# Mutating an antibody Fv against an SCP2 domain

The binder covers a largely hydrophobic surface of an SCP2 domain-containing protein from Pseudomonadota. Two helical stretches present methionines and a phenylalanine, while threonines, a glutamine and loop aspartates supply polar groups. Every structure and binding outcome here is computed, and none is measured.

Target sequence: MTKQELVAKMQENQAWLPGKTVKLDFGGDEGAVLLDGKNNQVSESGDGAADTTIKVSWADWEAMANGQLDGMTAFMTGKLKVEGDMSNAMQLQGVLAKLR

Starting Fv: VH: QVQLQQSGPRLVRPSQTLSLTCAISGDSITGKYLEWSWIRQSPSRGLEWLGRTFYVSRWYNDYAVSVKSRITVNPDTSRNQFTLQLNSVTPEDTALYYCARGQMLNYSLPFDYWGQGTLVTVSS VL: QSALTQPASVSGSPGQSITISCTGTSSDVGSGMLVSWYQQHPDKAPKVLLYDVSKRPSGVSSRFSGSKSGNTASLTISGLQAEDQADYHCSSEDSSSQEVFGGGTKLTVL

Backbone model:
């Protein structure tokens, strides 16, 4: 799955938290995706501040999307890092599980 | 039911290595979402986390910055136990030592089972 | 870098409510990291009282509640009872994956 396909799938499934912004930062050349619950949109973003930033490599993201790596295991082993409000990451876990 | 049983010496001389063992019953040391920690308690420092080990496809270790150069936490899967080794001890390492299980719950890692405690005195 | 800050002692009378604070920094409590609370009676190991700021494990009385605002987490004990006399510790993970504890609070029930 490409990042553009991910953005489209997330938009279709309303993959945001109402009133909150969450950035998925894949790092390096993969860039980031903004889950904008204030404007009800998903976009490719590198620059905006967010209430929560989830840092995870694209490879680890794909493993999570395929069900081969769950979010708590990823956090425990340091593959997933959270900056900002942790409660948003916790709430988003259920939303992202639906994209499988 | 999960129980953690500690063993090890109660008196250690300065510059020696403090070694303690925590035996686990009612659970597996390789359990999913679990980590196994050493925590000590003293009047001057209160509760102080020292380090942990946990298994996710391989063994991981994390150590407190304050003791990182002197500590090793080793799992032993065959005996379902884990050990603390703290090298080059001084009287400031005198404390009540606990082992504890941490369980990941919603990205919170509470220590939900504790050993009985071992008071270790470091003295000449 | 040190422990989370708690008051050294608090006191209350049976039936009253008391609150114990736990103040950290933007790197731990304030960064959204989740807070746990432990009760420790004399000569006993700590026992988890709350996790995830406010969630109670099975068997923990609803008289214990928790909250967080900014860099401060709070434990509230309502309907204070004699057996609540104990030490109370908060903990959190900091942004460097280090577990940190508060200095502990001795609760005296008068």

Binder residues carry the prefix H: for the heavy chain or L: for the light chain, and target residues have no prefix. Numbering is sequential along each chain and follows no antibody scheme.

In the starting model, H:Y107 of CDR-H3 lies against G71, M72, F75, M86 and M90 and hydrogen-bonds to Q93. H:M104 meets M72, F75 and M76. CDR-H1 reaches D70, M72 and M76, CDR-H2 covers T73, M76 and T77, and L:L34 rests on M86 and M90. Each round mutates the reference, meaning the best design so far, and is judged against it.

## CDR-H1 and CDR-H3

Round 1. With H:E35V/H:N106G, binding is expected to stay about level with the reference. Valine at H:35 only grazes M76, where the longer glutamate rests against it. Glycine at H:106 keeps a faint contact with M72 but drops one with M90, and neighbouring H:Y107 leaves G71 and M72. These losses appear to cost little overall, and the starting design remains the reference.

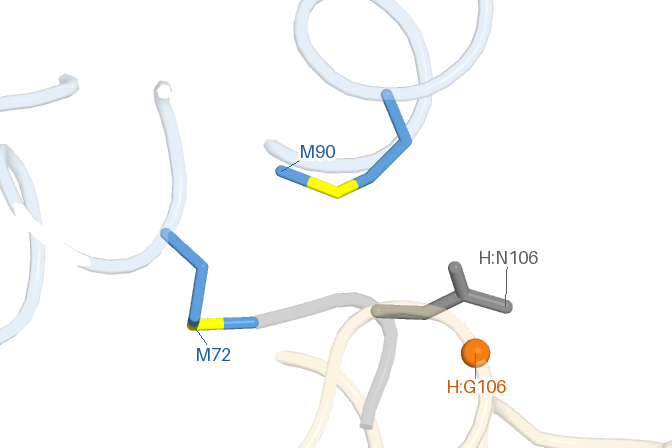
H:N106G beside M72 and M90, with the old side chain in gray, the new residue in orange and target residues in blue. Here and below, any dashes link polar atoms that lie close in one sampled model; a bond that most other predictions lack is treated as absent in the text.

Round 2. H:Y33K/H:Y107I seems to diminish predicted affinity greatly. The variant cannot be placed reliably on the target, so its contacts are unknown. It gives up the H:Y33 side chain, which hydrogen-bonds to D70 and touches M72, and the H:Y107 ring that spans both helices. Either loss could matter, and neither mutation is kept.

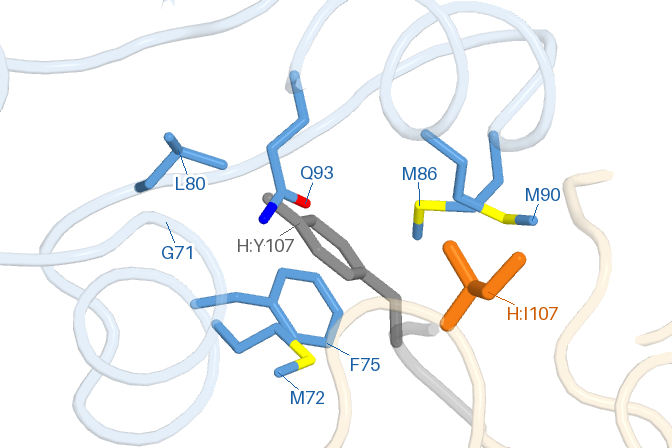
H:Y107I among M72, F75, M86, M90 and Q93, with the variant laid onto the earlier design's pose.

## CDR-H3 and the light-chain loops

Round 3. Scored H:L105K/L:Q98R. Predicted verdict: gain. Neither position holds a consistent contact with the target, before or after. Elsewhere, H:R52 gains a hydrogen bond to the M76 backbone, H:L109 settles against M76, and H:Y107 reaches A89. The mutations may act indirectly on the shapes of CDR-H3 and CDR-L3, but the contacts do not show how. Both enter the reference.

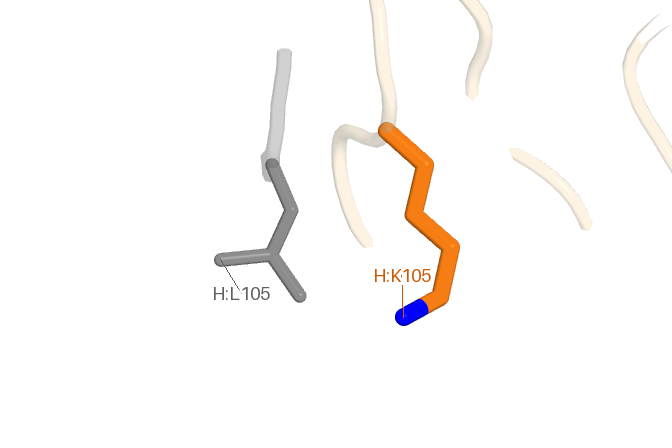
H:L105K, with no target residue near enough to be drawn.

Round 4. Once H:Y107I/L:S31K/L:L34Y is introduced, binding is expected to fall far below the reference. The pose shifts, and isoleucine at H:107 touches only M86 and M90, without the tyrosine's hold on G71, M72, F75, A89 and Q93. L:K31 loses the serine's backbone hydrogen bond with G84, and L:Y34 trades contact with M86 for a hydrogen bond to the V82 backbone. H:Y33 also loses its bond to D70. Both variants carrying H:Y107I fare badly, which suggests that a short, branched side chain cannot replace the ring. The reference stands.

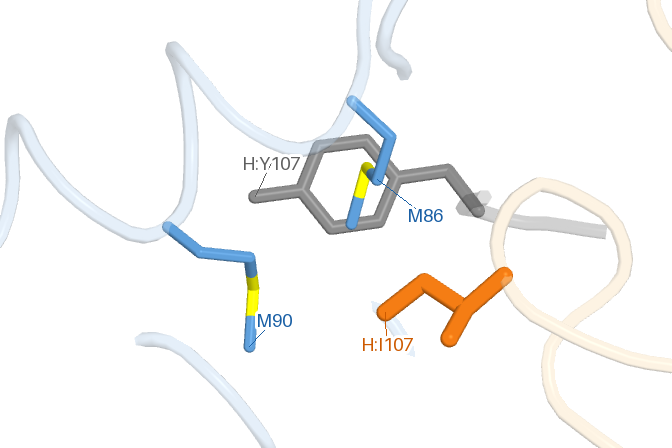
H:Y107I beside M86 and M90, with the old binder laid onto the new pose.

Round 5. H:Y107W/L:E93L seems to enhance predicted affinity. Tryptophan lacks the tyrosine's hydrogen bond to Q93, but keeps all its neighbours and adds M90. In CDR-L3, leucine sits against F75, which the glutamate only skims. A broader ring and an uncharged side chain both plausibly suit this nonpolar patch, though their shares cannot be separated here. Framework residue L:K68 gains a salt bridge with D85, L:L34 reaches S87 and L:S97 meets F75, while the backbone bond between L:S31 and G84 disappears. Both mutations are carried forward.

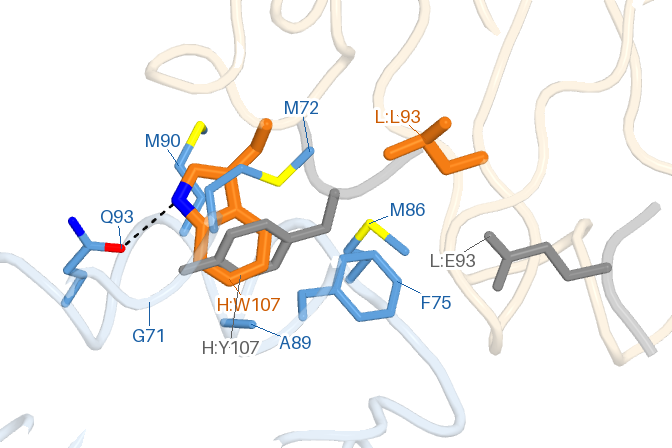
H:Y107W/L:E93L with G71, M72, F75, M86, A89, M90 and Q93.

## The stretch from D70 to T77

Round 6. Scored H:Y33R/H:N106G. Predicted verdict: roughly neutral. In the current reference H:Y33 only brushes D70 and T73, and arginine replaces this with a salt bridge to D70. H:106 stays at the fringe of M72. The new charge pair may do little more than repay the cost of shedding water. The reference is unchanged.

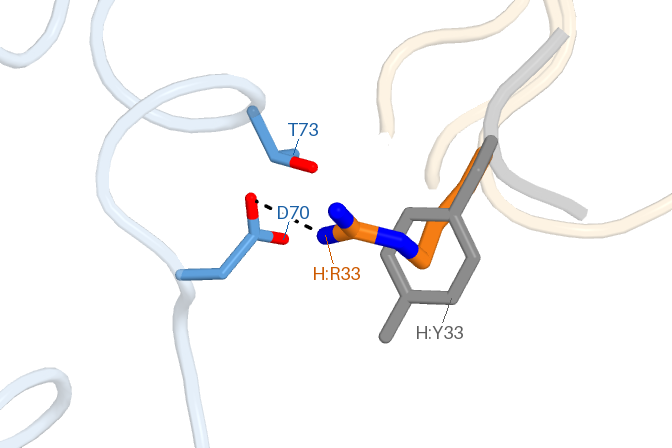
H:Y33R beside D70 and T73.

Round 7. For H:F54Y/H:M104W/L:S31Y, binding is expected to decrease relative to the reference. H:Y54 hydrogen-bonds to the M76 backbone but loses the phenylalanine's contact with T77. H:W104 covers M72, F75 and M76, where methionine in the reference meets only M76. L:Y31 leans on D85 and forms a backbone hydrogen bond with it, replacing slight contacts with G84 and D85. The contacts mostly grow, so they do not explain the loss. None of these mutations is kept.

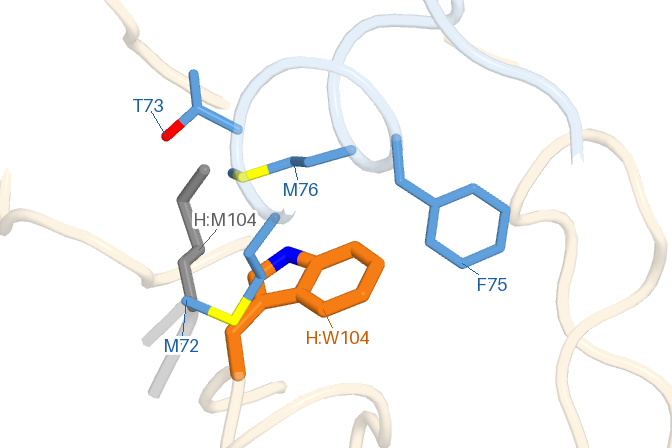
H:M104W beside M72, T73, F75 and M76.

Round 8. H:M104V/L:D94W appears to weaken modelled affinity. Valine keeps M76 and adds M72, while tryptophan at L:94 loses even the aspartate's slight contacts with F75 and M86. L:S96 takes over from L:S97 against F75, and the backbone hydrogen bond between L:G32 and M86 disappears. The bulky ring may disturb the light-chain loops, or valine may fit less well than methionine. The reference stays.

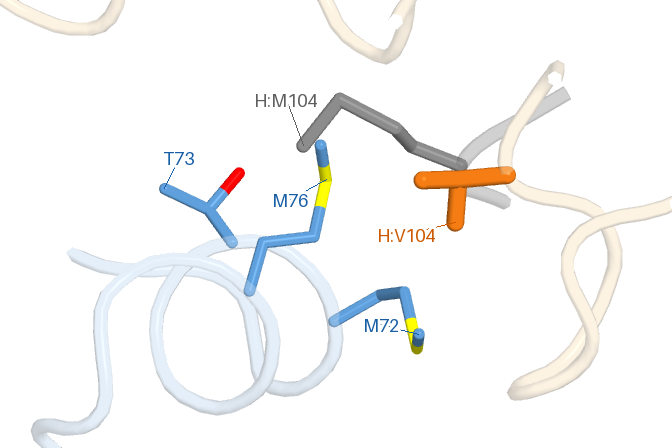
H:M104V beside M72, T73 and M76.

Round 9. Scored H:Y60N/L:D94S. Computed verdict: about neutral. Asparagine at H:60 loosens the tyrosine's contact with T77, and serine at L:94 skims F75 and M86 as aspartate does. H:M104 gains F75. The bond between L:G32 and M86 is lost here too, so its loss alone is unlikely to explain round 8. Neither mutation is adopted.

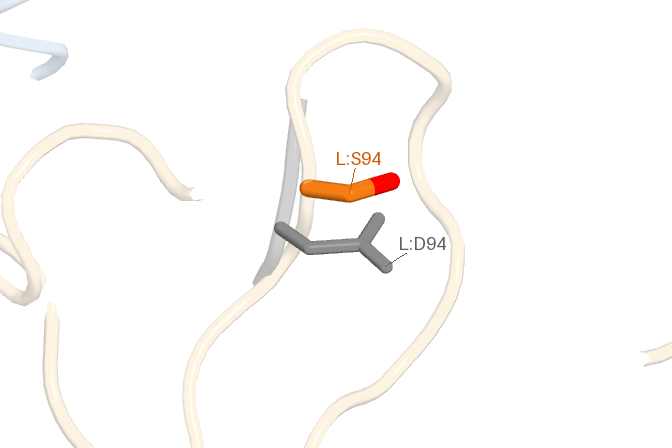
L:D94S, with no target residue close enough to appear.

Round 10. With H:E35L/L:D94V in place, binding is expected to roughly match the reference. Leucine rests on M76 as glutamate does, suggesting that this contact needs no charge. Valine at L:94 has no lasting target contact. H:M104 and L:S96 gain F75, the serine also hydrogen-bonding to its backbone, while L:S97 leaves F75 and H:W107 leaves A89. These exchanges may cancel, and the reference is retained.

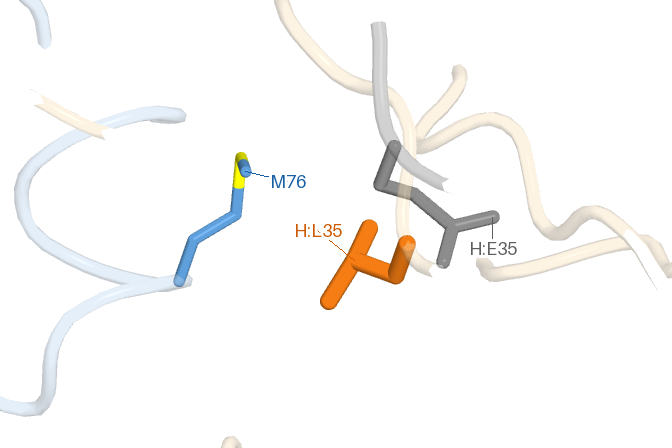
H:E35L beside M76.

Round 11. H:M104Y/L:S31Y seems to diminish predicted affinity. Tyrosine at H:104 keeps M76 and adds M72, and tyrosine at L:31 firms up a glancing contact with G84. Again, added contact does not account for the result. Tryptophan, valine and tyrosine at H:104 all appear in poorer designs, so flexible, unbranched methionine may fit best. However, none is tried alone, and both aromatic variants share L:S31Y. The reference holds.

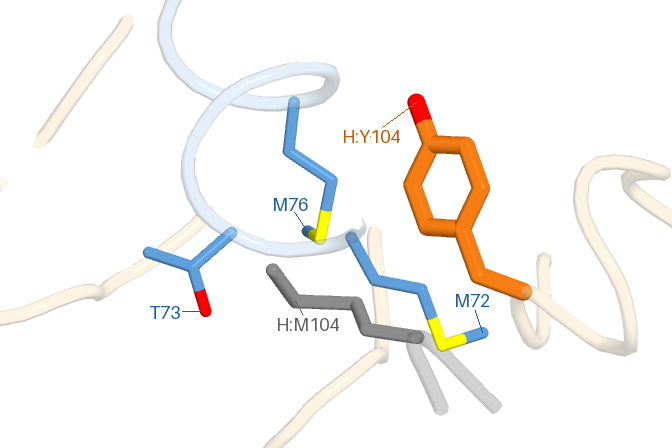
H:M104Y beside M72, T73 and M76.

## The CDR-H3 tip and its surroundings

Round 12. Scored H:N106S/L:V53T/L:E99Q. Predicted verdict: gain. Serine at H:106 grazes M72 just as asparagine does, and neither light-chain position engages the target consistently in either form. The contacts offer no explanation for the effect of these conservative changes. All three join the reference.

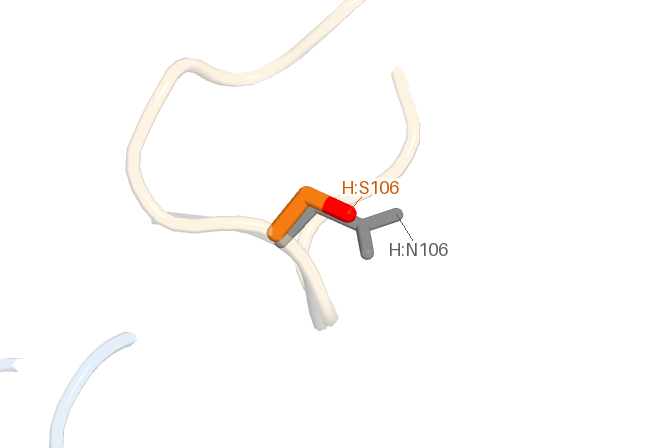
H:N106S, with no target residue within drawing range.

Round 13. Once H:E35D/H:W107Y/L:D52G is considered, binding is expected to drop below the reference. The shorter aspartate at H:35 scarcely reaches M76, and glycine at L:52 removes a contact with M90. Tyrosine at H:107 keeps the tryptophan's neighbours except Q93. H:R52 and H:L109 also withdraw from M76, although H:Y33 regains its hydrogen bond to D70. Thinner coverage of M76 and M90 is a plausible cause, and the mutations are dropped.

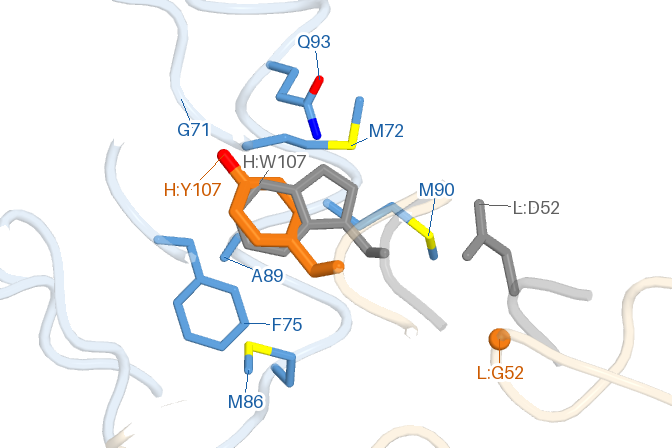
H:W107Y/L:D52G with G71, M72, F75, M86, A89, M90 and Q93.

Round 14. H:Y60T/H:W107E/L:G32R appears to reduce computed affinity sharply. No trustworthy bound arrangement emerges. In the reference, H:Y60 covers T77, H:W107 spans both helices, and L:G32 hydrogen-bonds to the M86 backbone. A carboxylate among methionines and a phenylalanine is probably costly, though the other mutations may contribute. Nothing is carried forward.

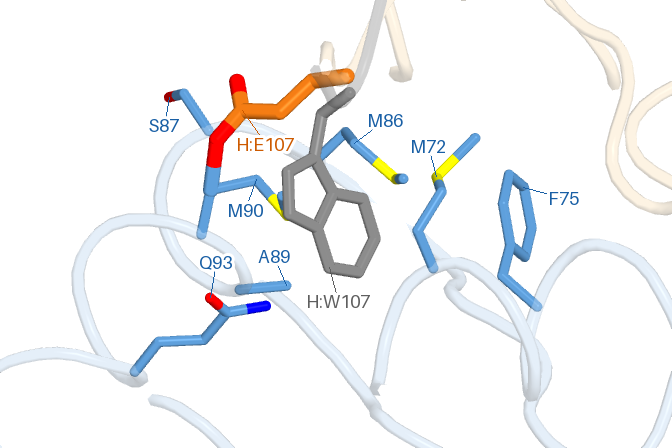
H:W107E with M72, F75, M86, S87, A89, M90 and Q93.

Round 15. Scored H:E35R/H:W107Y. Predicted verdict: large loss. Arginine at H:35 still lies against M76. Tyrosine at H:107 hydrogen-bonds to Q93 and keeps M72 and M90, but loses G71, F75, M86 and A89. The smaller footprint probably hurts, and a long, positive side chain beside M76 may add to the penalty. The reference is unchanged.

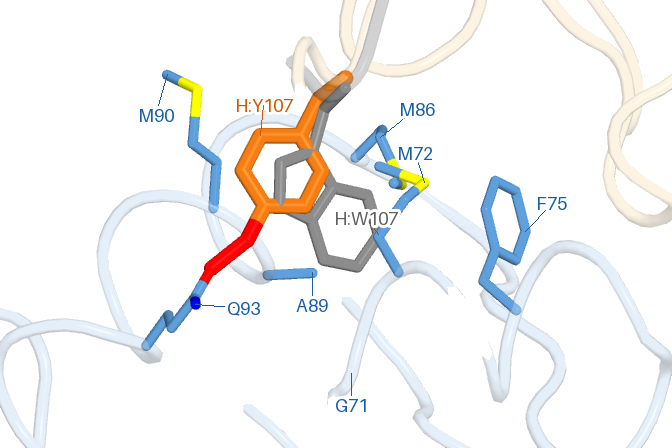
H:W107Y among G71, M72, F75, M86, A89, M90 and Q93.

Round 16. With H:W107Y/L:S95G, binding is expected to decrease relative to the reference. Tyrosine retains only M90 and Q93, hydrogen-bonding to the latter. Glycine at L:95 still brushes F75 and now also K81 and V82. L:G32 gains a backbone hydrogen bond with S87, but L:L34 leaves M86, L:D52 leaves M90, and the L:K68 salt bridge with D85 breaks. Every return to tyrosine accompanies a loss, which points to a preference for tryptophan without isolating it. The reference stands.

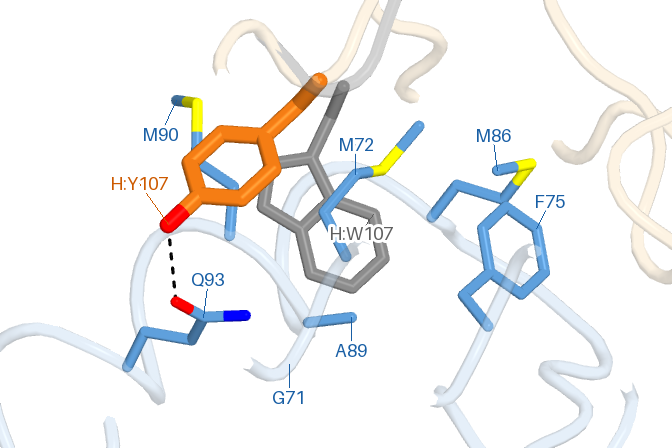
H:W107Y in the variant carrying L:S95G, shown with M72, F75, M86, M90 and Q93.

## The whole interface

The best design is the reference set in round 12, which carries H:L105K/H:N106S/H:Y107W and L:V53T/L:E93L/L:Q98R/L:E99Q. It is predicted to bind far better than the starting Fv, and its modelled interface is moderately confident.

Final Fv: VH: QVQLQQSGPRLVRPSQTLSLTCAISGDSITGKYLEWSWIRQSPSRGLEWLGRTFYVSRWYNDYAVSVKSRITVNPDTSRNQFTLQLNSVTPEDTALYYCARGQMKSWSLPFDYWGQGTLVTVSS VL: QSALTQPASVSGSPGQSITISCTGTSSDVGSGMLVSWYQQHPDKAPKVLLYDTSKRPSGVSSRFSGSKSGNTASLTISGLQAEDQADYHCSSLDSSSRQVFGGGTKLTVL

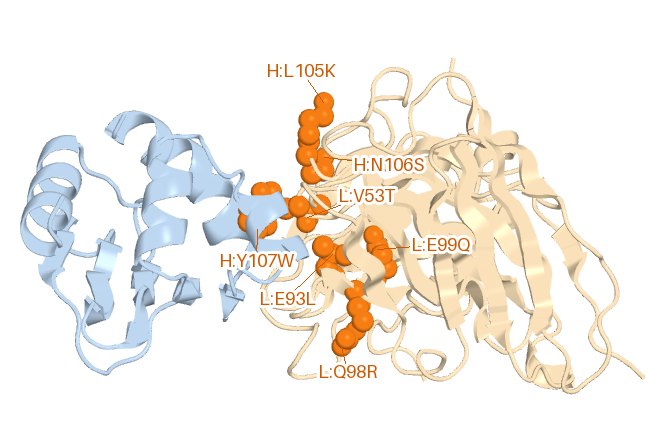
The final complex, with the target in pale blue, the binder in pale orange and side chains that differ from the start as orange spheres.

The predictions favor a large aromatic side chain at H:107, preferably tryptophan, bridging M72 and F75 on one helix and M86, A89 and M90 on the other. They also favor keeping M76 enclosed by H:E35, H:R52, H:F54, H:L109 and a flexible methionine at H:104. On the light chain, the favored design has leucine at L:93, which meets F75 when introduced, along with L:L34 against M86 and M90, L:D52 against M90, and L:K68 paired with D85.

The periphery looks more tolerant. Predicted binding stays about level in variants with arginine at H:33, valine or leucine at H:35, asparagine at H:60, or serine or valine at L:94. The predictions argue most strongly against isoleucine or glutamate at H:107, and also against replacing H:M104 or putting arginine at H:35. Each preference is inferred from mutations made in combination. Across them, an extra hydrogen bond or salt bridge does not reliably improve predicted binding, and the favored designs keep an aromatic ring spread across the methionine-rich surface.